# Reading an antibody interface with phosphatidylinositol 3-kinase

The target, a domain of phosphatidylinositol 3-kinase: GSPIPHHDEKTWNVGSSNRNKAENLLRGKRDGTFLVRESSKQGCYACSVVVDGEVKHCVINKTATGYGFAEPYNLYSSLKELVLHYQHTSLVQHNDSLNVTLAYPVYAQQRR

The starting antibody Fv: VH: QITLKESGPTLVKPTQTLTLTCTVSGFSVTRAFIHWIRQPPGKALEWLGVIYVEDQTTYNAAFMSRLTITKDNSKNQVVLTMNNMDPVDTATYYCARLGPEMRFFAYWGQGTLVTVSS VL: DIQMTQSPSSLSASVGDRVTITCKASQDIMFYVAWYQQKPGKAPKLLIYDADDLQTGVPDRFSGSGYGTDFTFTISSLQPEDIATYFCQQAFSLPFTFGQGTKLEIK

A model of the two together, with the target as the first chain:
């Protein structure tokens, strides 16, 4: 089938940004709309995602075993590989306030 | 208002099974993780385990052979069962929940002291 | 398991003093440390999370810093109500582990 927009990193990786800019980009978007950005935490990225109408933020670690949200799940060789996994697996296992998948890249062209 | 409250016996004899209940309000146990943590008198806190939204559990390896955590969704409760209690298991037992967007406990029950003695 | 070692084990200071407590992790835990206050007979109260983030409702005289293995908790100007035991916790990996505590007293 056609590749989902997640395969195009430019649809979700917004690069240098901050929590406030991410919230502005995601304001009013449906649940599961997300982006990845640099984090204010040293050496980390962050995922910002809409859950129950609110923007939530979680840190993406880079460890010796890979990218991830927490041990023992720091397993992905790239941000893209992490995003593709959580496109079909909920983030809820990492925090119960994050029951959502990374369904809709923020810059993907979608009519819905 | 998110609240948690532990209940159960305060005195248990060695070898007996401890059963503690965490009753929560302000949220549903079907949508939250509940952790159990204990504190022996004058000592550091010890994390015991967690039950997730789909009833999977993770236990501290030090306790996993005698520890069970379950939910009762109809009563909005989480239940800790610990077999073969010993005087060293004397502690205040807490149920707790992580704060939003963090891996740390923003919400604690008041705790219940369980004494294990003959 | 990751060990969290606090120093000092007890501390005596005067009102208005700057108080510093340290916590050392047995391995790199990045910033995944929290600091709690616990008064006798009470549940712990979260003060600082993710090394340097202040929990809602906590006075700004409390702060934290550090990355990797060495972490510092500071009370900038000690108040009488700050008499308590303070301890750190790592959340880099399960099982979560806690420091043994620092008992803070007023001279």
């Amino acid at each position: 089938g056609s590749p989902i927009p997640h395969h195009d990193e430019k649809t979700w990786n917004v690069g240098s940004s901050n929590r406030n800019k991410a919230e502005n980009l995601l304001r009013g978007k449906r649940d599961g709309t997300f982006l990845v950005r640099e984090s204010s935490k040293q050496g980390c990225y962050a995922c910002s995602v809409v859950v129950d109408g609110e923007v939530k933020h979680c840190v993406i670690n880079k460890t010796a075993t890979g990218y991830g949200f927490a041990e023992p799940y720091n397993l992905y060789s790239s941000l893209k590989e992490l995003v593709l996994h959580y496109q079909h697996t909920s983030l809820v296992q990492h925090n119960d306030s994050l029951n959502v998948t990374l369904a809709y890249p923020v810059y993907a062209q979608q009519r819905r | 208002q998110i609240t948690l409250k532990e209940s159960g016996p305060t005195l248990v004899k060695p070898t007996q099974t401890l059963t503690l209940t965490c009753t929560v309000s302000g949220f549903s146990v079907t949508r939250a993780f509940i952790h159990w943590i204990r504190q022996p008198p004058g000592k550091a806190l010890e994390w015991l385990g967690v039950i997730y939204v789909e009833d999977q559990t993770t236990y501290n390896a030090a306790f996993m052979s005698r520890l069970t955590i379950t939910k009762d969704n109809s009563k909005n409760q989480v239940v800790l069962t610990m077999n073969n209690m010993d005087p060293v298991d004397t502690a205040t037992y807490y149920c707790a929940r992580l704060g939003p967007e963090m891996r740390f406990f923003a919400y604690w029950g008041q705790g219940t002291l369980v004494t294990v003695s003959s | 398991d990751i060990q969290m070692t606090q120093s000092p084990s007890s501390l005596s200071a005067s009102v208005g003093d700057r108080v510093t407590i340290t916590c050392k992790a047995s391995q790199d835990i990045m910033f995944y440390v929290a600091w709690y206050q616990q008064k006798p007979g009470k549940a712990p109260k979260l003060l600082i999370y993710d090394a340097d983030d202040l929990q809602t409702g906590v006075p700004d005289r409390f702060s934290g810093s550090g990355y990797g293995t060495d972490f510092t908790f500071t009370i900038s100007s000690l108040q009488p109500e700050d008499i308590a035991t303070y301890f750190c916790q790592q959340a880099f990996s399960l099982p979560f582990t806690f420091g043994q505590g620092t008992k803070l007293e007023i001279k």

The VH loops meet a target helix carrying Val92 and Gln93 and the adjoining loop with Asn95 and Asp96, while CDR-H3 also reaches the target's Arg19, His57 and Phe69. VL faces target Val59 and Asn61 on a strand, and Lys41 and Glu71 in loops. Numbering is sequential along each chain and follows no antibody scheme.

All structures and effects described here come from computation, not from experiment. Each variant is built on and compared with the best design so far, called the reference.

## The heavy and light chain loops across the site

What does VH F33E/E101D do? Phe33 in CDR-H1 lies against target Val92, Gln93, Asn95 and Asp96, while Glu101 in CDR-H3 forms a salt bridge with target Arg19 and bonds to the His57 backbone.

The variant ranks far lower, and no reliable pose emerges. A carboxylate near Asp96 may be repelled, and the shorter aspartate may not reach Arg19, but the two effects cannot be separated.

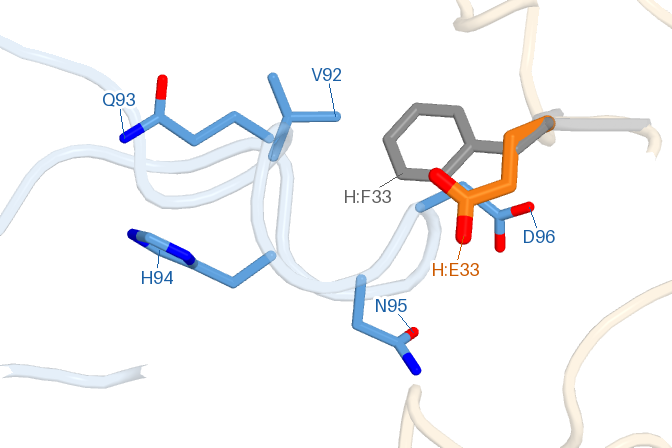
VH F33E laid onto the reference pose near target Val92 to Asp96, with the old side chain gray, the new one orange and target residues blue. Each close-up shows one of several predicted models, with close polar atoms joined by dashes; the description keeps to bonds found in a majority of the models.

How does VH A32H/VL F31Y fare? Ala32 only grazes target Asp96, and Phe31 in CDR-L1 rests on target Lys41 and Val59.

The predicted effect is strongly negative, and the binding geometry is uncertain. Both edits add bulk and polarity, so either could disturb the fit.

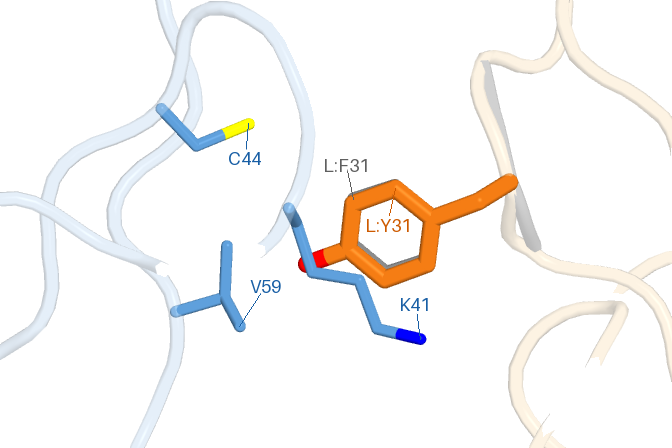
VL F31Y laid onto the reference pose, with target Lys41, Cys44 and Val59.

What follows from VH V53R, in CDR-H2, where valine just brushes target Val92?

This variant ranks higher and becomes the reference. Arg53 lies against target Val92 and Asn99, suggesting that its length reaches surface that valine cannot. The gain comes even though VH Arg31 loses its salt bridge to target Asp52 and VH Phe33 leaves target Asn95.

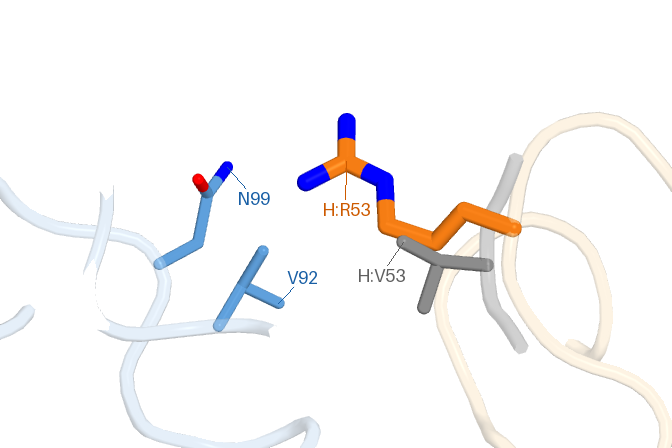
VH V53R with target Val92 and Asn99.

What about VH R31K/VL F92W? Arg31 now only skims target Asp96, and Phe92 in CDR-L3 leans on target Glu71.

The pair is expected to enhance affinity, and both edits are carried forward. Lys31 remains marginal, while Trp92 covers target Thr63 as well as Glu71. The broader ring is a plausible cause, although neither edit is tested alone.

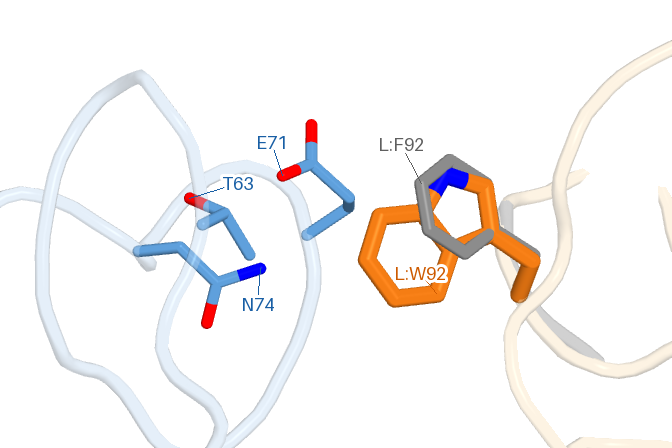
VL F92W with target Thr63, Glu71 and Asn74.

## CDR-H1 and the target helix

What happens with VH F33N? The phenyl ring touches target Val92, Gln93 and Asp96, and the residue's backbone bonds to Asp96.

The variant is a much poorer predicted binder. Asn33 keeps the Asp96 contacts but leaves the helix, and a new hydrogen bond from VH Gln56 to target Gln93 does not compensate. Asparagine is probably too small to cover hydrophobic Val92.

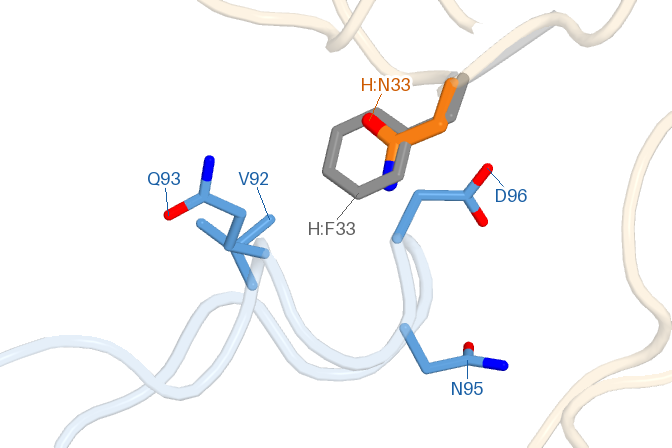
VH F33N with target Val92, Gln93, Asn95 and Asp96.

How does VH F33H compare, replacing the same ring against target Val92, Gln93 and Asp96?

It is computed to be favorable and joins the reference. His33 stays against Val92 and Asp96 and adds a hydrogen bond to the Val92 backbone, while VH Tyr52 and Gln56 take up contact with Gln93. Histidine seems to suit this partly polar patch by offering both a flat ring and a hydrogen bond donor.

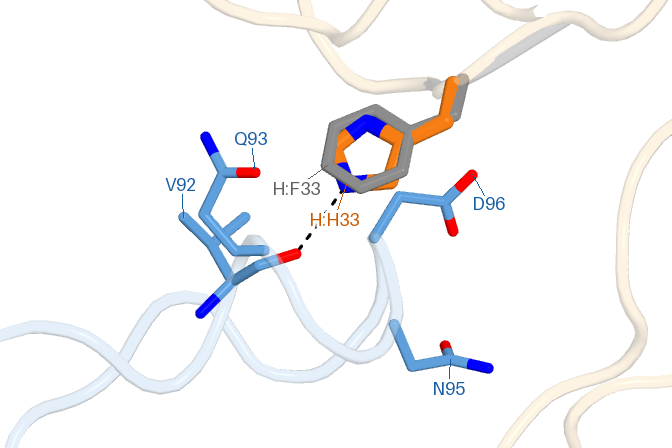
VH F33H with target Val92, Gln93, Asn95 and Asp96.

What does VH A32N do next door, where alanine hardly meets target Asp96?

It ranks far lower, with no dependable pose. Direct contacts do not explain this. Since the variant containing A32H fared similarly, the loop may need a small residue here to hold its shape.

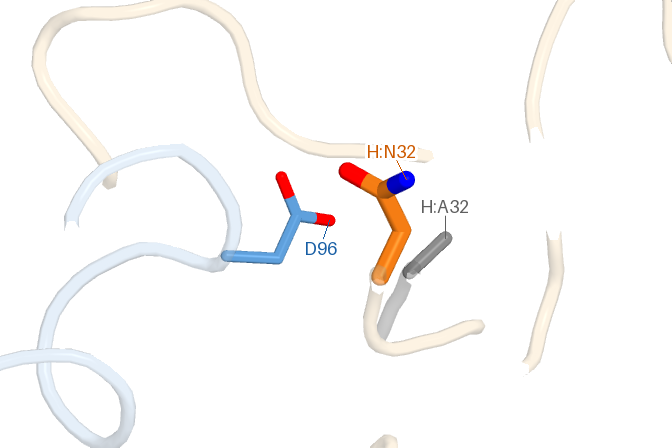
VH A32N laid onto the reference pose beside target Asp96.

## CDR-H3 and the loop at target Phe69

What is the effect of VH R103G? The arginine bonds to the backbone of target Phe69 and lies against Ala70.

The edit is expected to reduce affinity sharply. Gly103 makes no lasting contact, and VH Gln56 loses its bond to target Gln93. Removing the side chain probably costs an anchor and may also loosen CDR-H3.

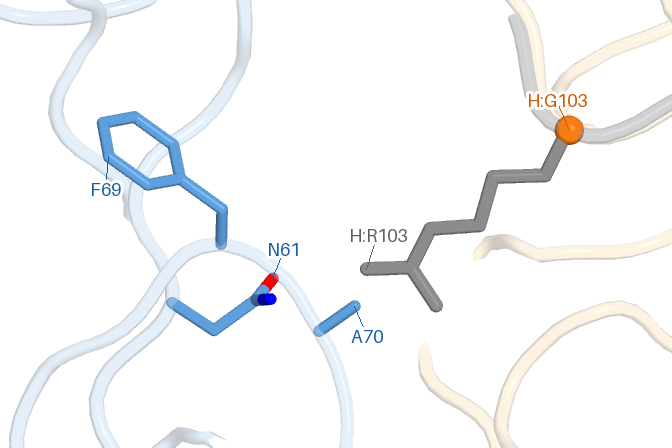
VH R103G with target Asn61, Phe69 and Ala70.

## The light chain loops and CDR-H1

How does VH T30A/VL L54R fare? Neither Thr30 in CDR-H1 nor Leu54 in CDR-L2 holds a steady contact with the target.

The ranking hardly moves, so the reference stays. Neither new residue engages the target. VH Tyr52 and Gln56 let go of target Gln93, which suggests that those contacts contribute little.

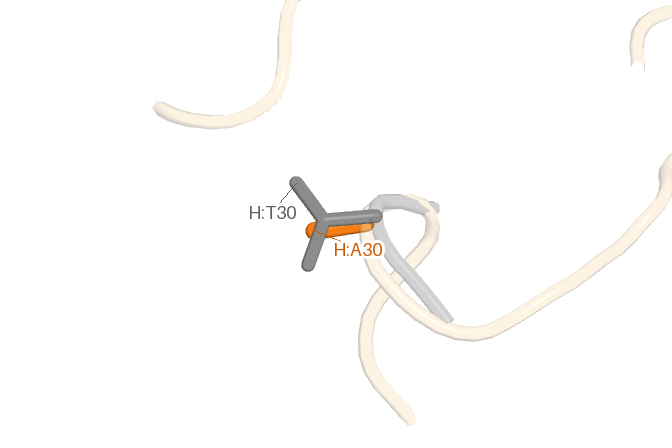
VH T30A, with no target residue close enough to draw.

What about VL Q55F, at another CDR-L2 position without a stable target contact?

The predicted effect is neutral, and the edit is not kept. The ring apparently finds nothing on the target to cover, and the same Gln93 contacts lapse without evident cost.

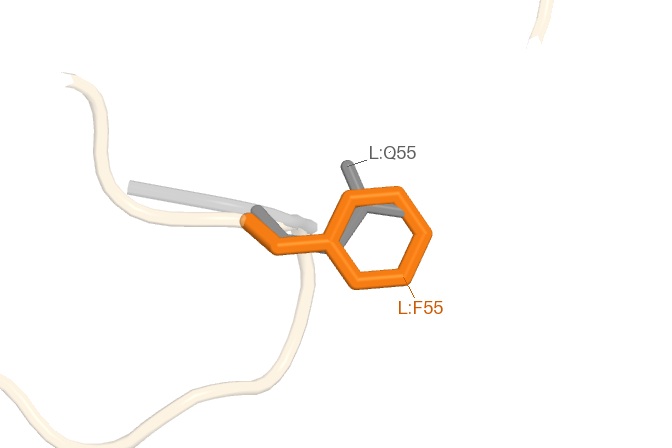
VL Q55F, with no target residue within drawing range.

What does VL M30F/W92Y do? Met30 touches target Asn61, and Trp92 spans target Thr63 and Glu71.

This variant is a poorer predicted binder. Phe30 contacts Thr63 instead of Asn61, and Tyr92 leaves Thr63 while hydrogen bonding to target Glu71 and Asn74. VL Tyr32 replaces VH Arg103 in bonding to the target's Phe69 backbone. The new polar bonds may not repay the altered packing, though neither edit can be singled out.

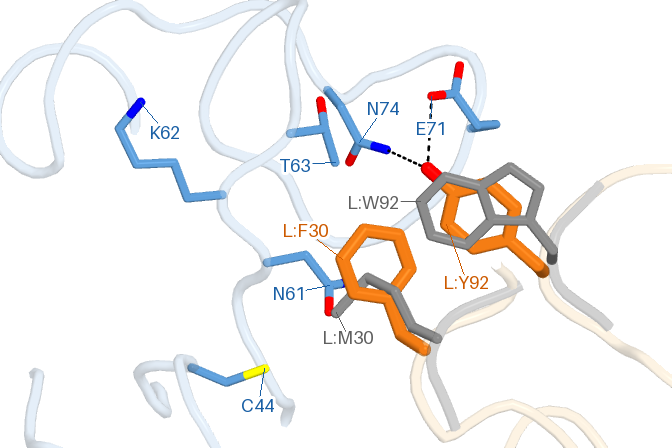
VL M30F/W92Y with target residues including Asn61, Thr63, Glu71 and Asn74.

What happens with VL L54R alone, given that leucine has no regular partner on the target?

It ranks level with the reference, which is retained. Arg54 finds no partner either, so its charge probably lies too far away to matter.

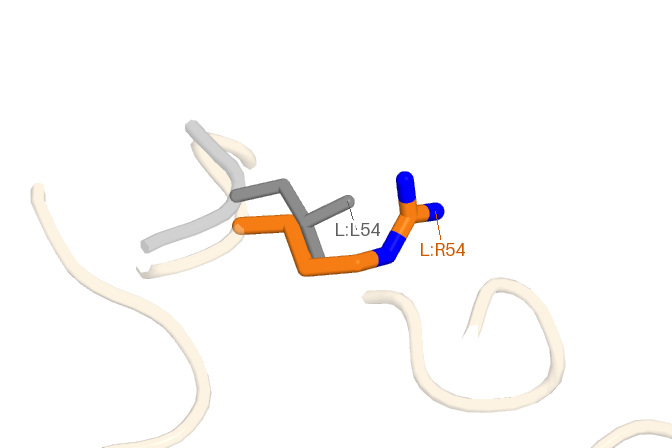
VL L54R, with no target residue near enough to show.

How does VH K31Y fare, where lysine only grazes target Asp96?

Predicted binding is essentially unchanged, and Lys31 stays. Tyrosine is just as peripheral, suggesting a tolerant position. The hydrogen bonds from VH Arg53 to the target's Asp96 backbone and from VH Gln56 to target Gln93 drop out with no clear penalty.

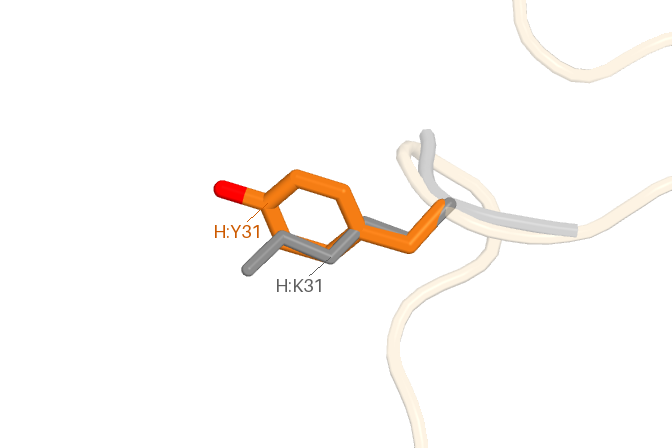
VH K31Y, with no target residue close enough to draw.

## CDR-H3 and CDR-H2 around target Val92 to Asn99

What follows from VH R97K/G99H? Arg97 forms a salt bridge with target Asp96, and the Gly99 backbone bonds to target Asn95.

The pair is computed to be highly unfavorable. Lys97 keeps the salt bridge, but His99 has no stable contact. VH Pro100 gains backbone bonds to target Asn95 and Ser97, while VH Met102 loses Asn95 and VH Glu101 loses target Lys56 and His57. Replacing glycine may reshape the loop, although a cost from lysine cannot be excluded.

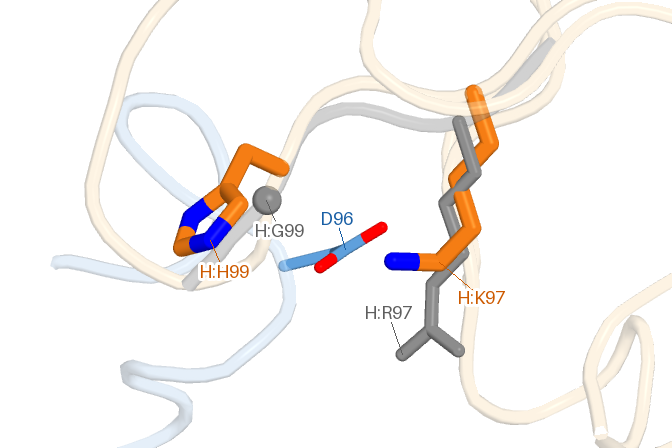
VH R97K/G99H with target Asp96.

What does VH E54D do, where glutamate lightly brushes target Val92 and Gln93?

It ranks about the same and is not adopted. The shorter Asp54 drops out of contact, and the same Arg53 and Gln56 hydrogen bonds lapse. The glutamate's light touch probably adds little.

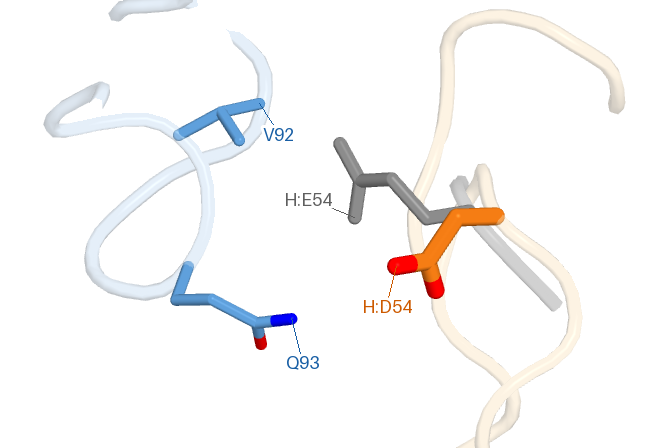
VH E54D with target Val92 and Gln93.

What about VH R53T/VL Y32M? Arg53 now lies along target Val92, Asp96 and Asn99 and bonds to the Asp96 backbone. Tyr32 both touches and hydrogen bonds to target Asn61.

The predicted effect is strongly negative, and the complex cannot be placed with confidence. Threonine presumably lacks reach, as valine did, and methionine lacks tyrosine's ring and hydroxyl. Either loss could dominate.

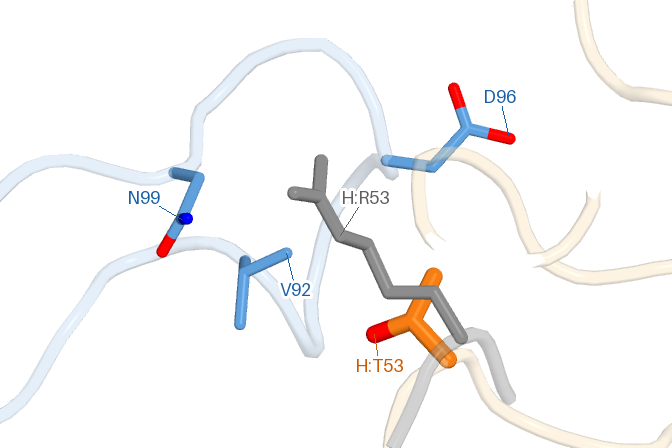
VH R53T laid onto the reference pose, with target Val92, Asp96 and Asn99.

How does VH Q56N fare, shortening the amide that bonds to target Gln93?

No real change in affinity is expected, and Gln56 remains. Asn56 loses the contact, again suggesting that this bond is dispensable.

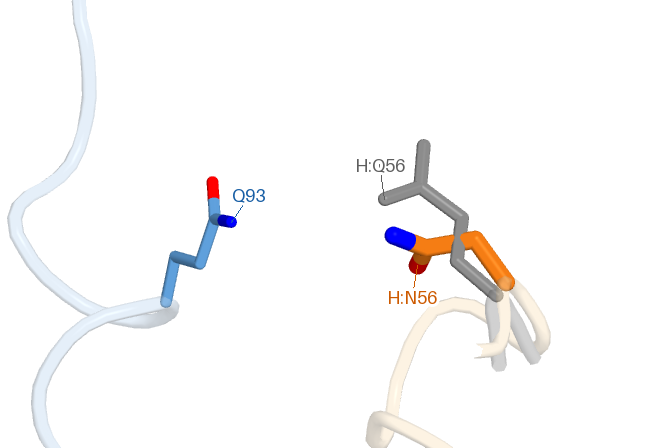
VH Q56N with target Gln93.

What is the effect of VH H33F/Q56D? His33 sits against target Val92 and Asp96 and bonds to the Val92 backbone, while Gln56 bonds to target Gln93.

The variant ranks lower. Phe33 touches Val92, Gln93, Asn95 and Asp96 but cannot make the Val92 hydrogen bond, and Asp56 has no steady partner. VH Tyr52 also leaves Gln93, and VH Arg53 loses its backbone bond to the target. The result fits the earlier preference for histidine, though the added negative charge may contribute.

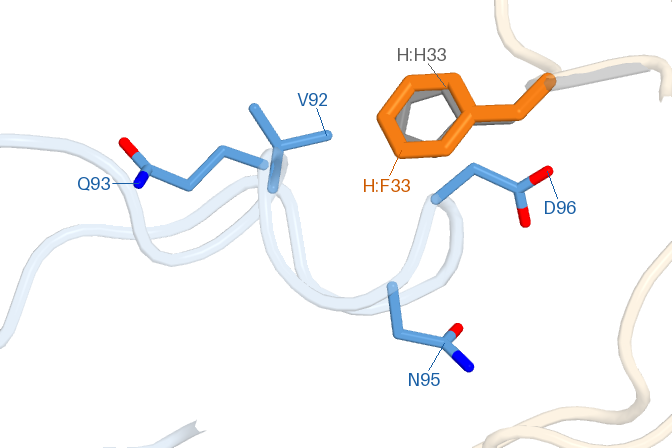
VH H33F with target Val92, Gln93, Asn95 and Asp96.

## The whole interface

The best design carries VH R31K/F33H/V53R and VL F92W. It ranks far higher than the start, and its interface is predicted with confidence.

Its sequence: VH: QITLKESGPTLVKPTQTLTLTCTVSGFSVTKAHIHWIRQPPGKALEWLGVIYREDQTTYNAAFMSRLTITKDNSKNQVVLTMNNMDPVDTATYYCARLGPEMRFFAYWGQGTLVTVSS VL: DIQMTQSPSSLSASVGDRVTITCKASQDIMFYVAWYQQKPGKAPKLLIYDADDLQTGVPDRFSGSGYGTDFTFTISSLQPEDIATYFCQQAWSLPFTFGQGTKLEIK

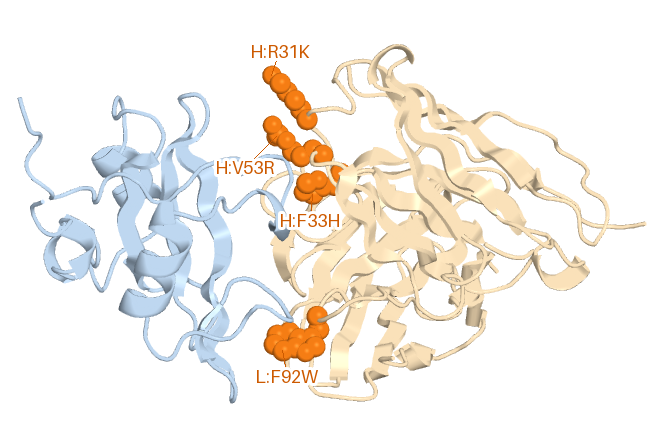
The final complex, with the target pale blue, the binder pale orange and side chains that differ from the start as orange spheres.

Around target Val92, Asp96 and Asn99, the predictions favor a hydrogen-bonding ring, histidine, at VH 33 and a long arginine at VH 53, with a small alanine at VH 32. They also favor keeping CDR-H3 intact. Arg103 against target Phe69 and Ala70 has the most direct support. Evidence for Arg97 at target Asp96, Gly99 at Asn95 and Glu101 at Arg19 comes only from paired edits.

In VL, also on paired evidence, the favored set is Met30, Phe31 and Tyr32 along the target's Val59 and Asn61 strand, with a broad Trp92 over Thr63 and Glu71.

The predictions argue against small polar or acidic residues at VH 33, larger ones at VH 32, and removing the VH 103 side chain. They show little to gain from the substitutions tried at VH 30, 54 and 56 or VL 54 and 55, or from tyrosine at VH 31.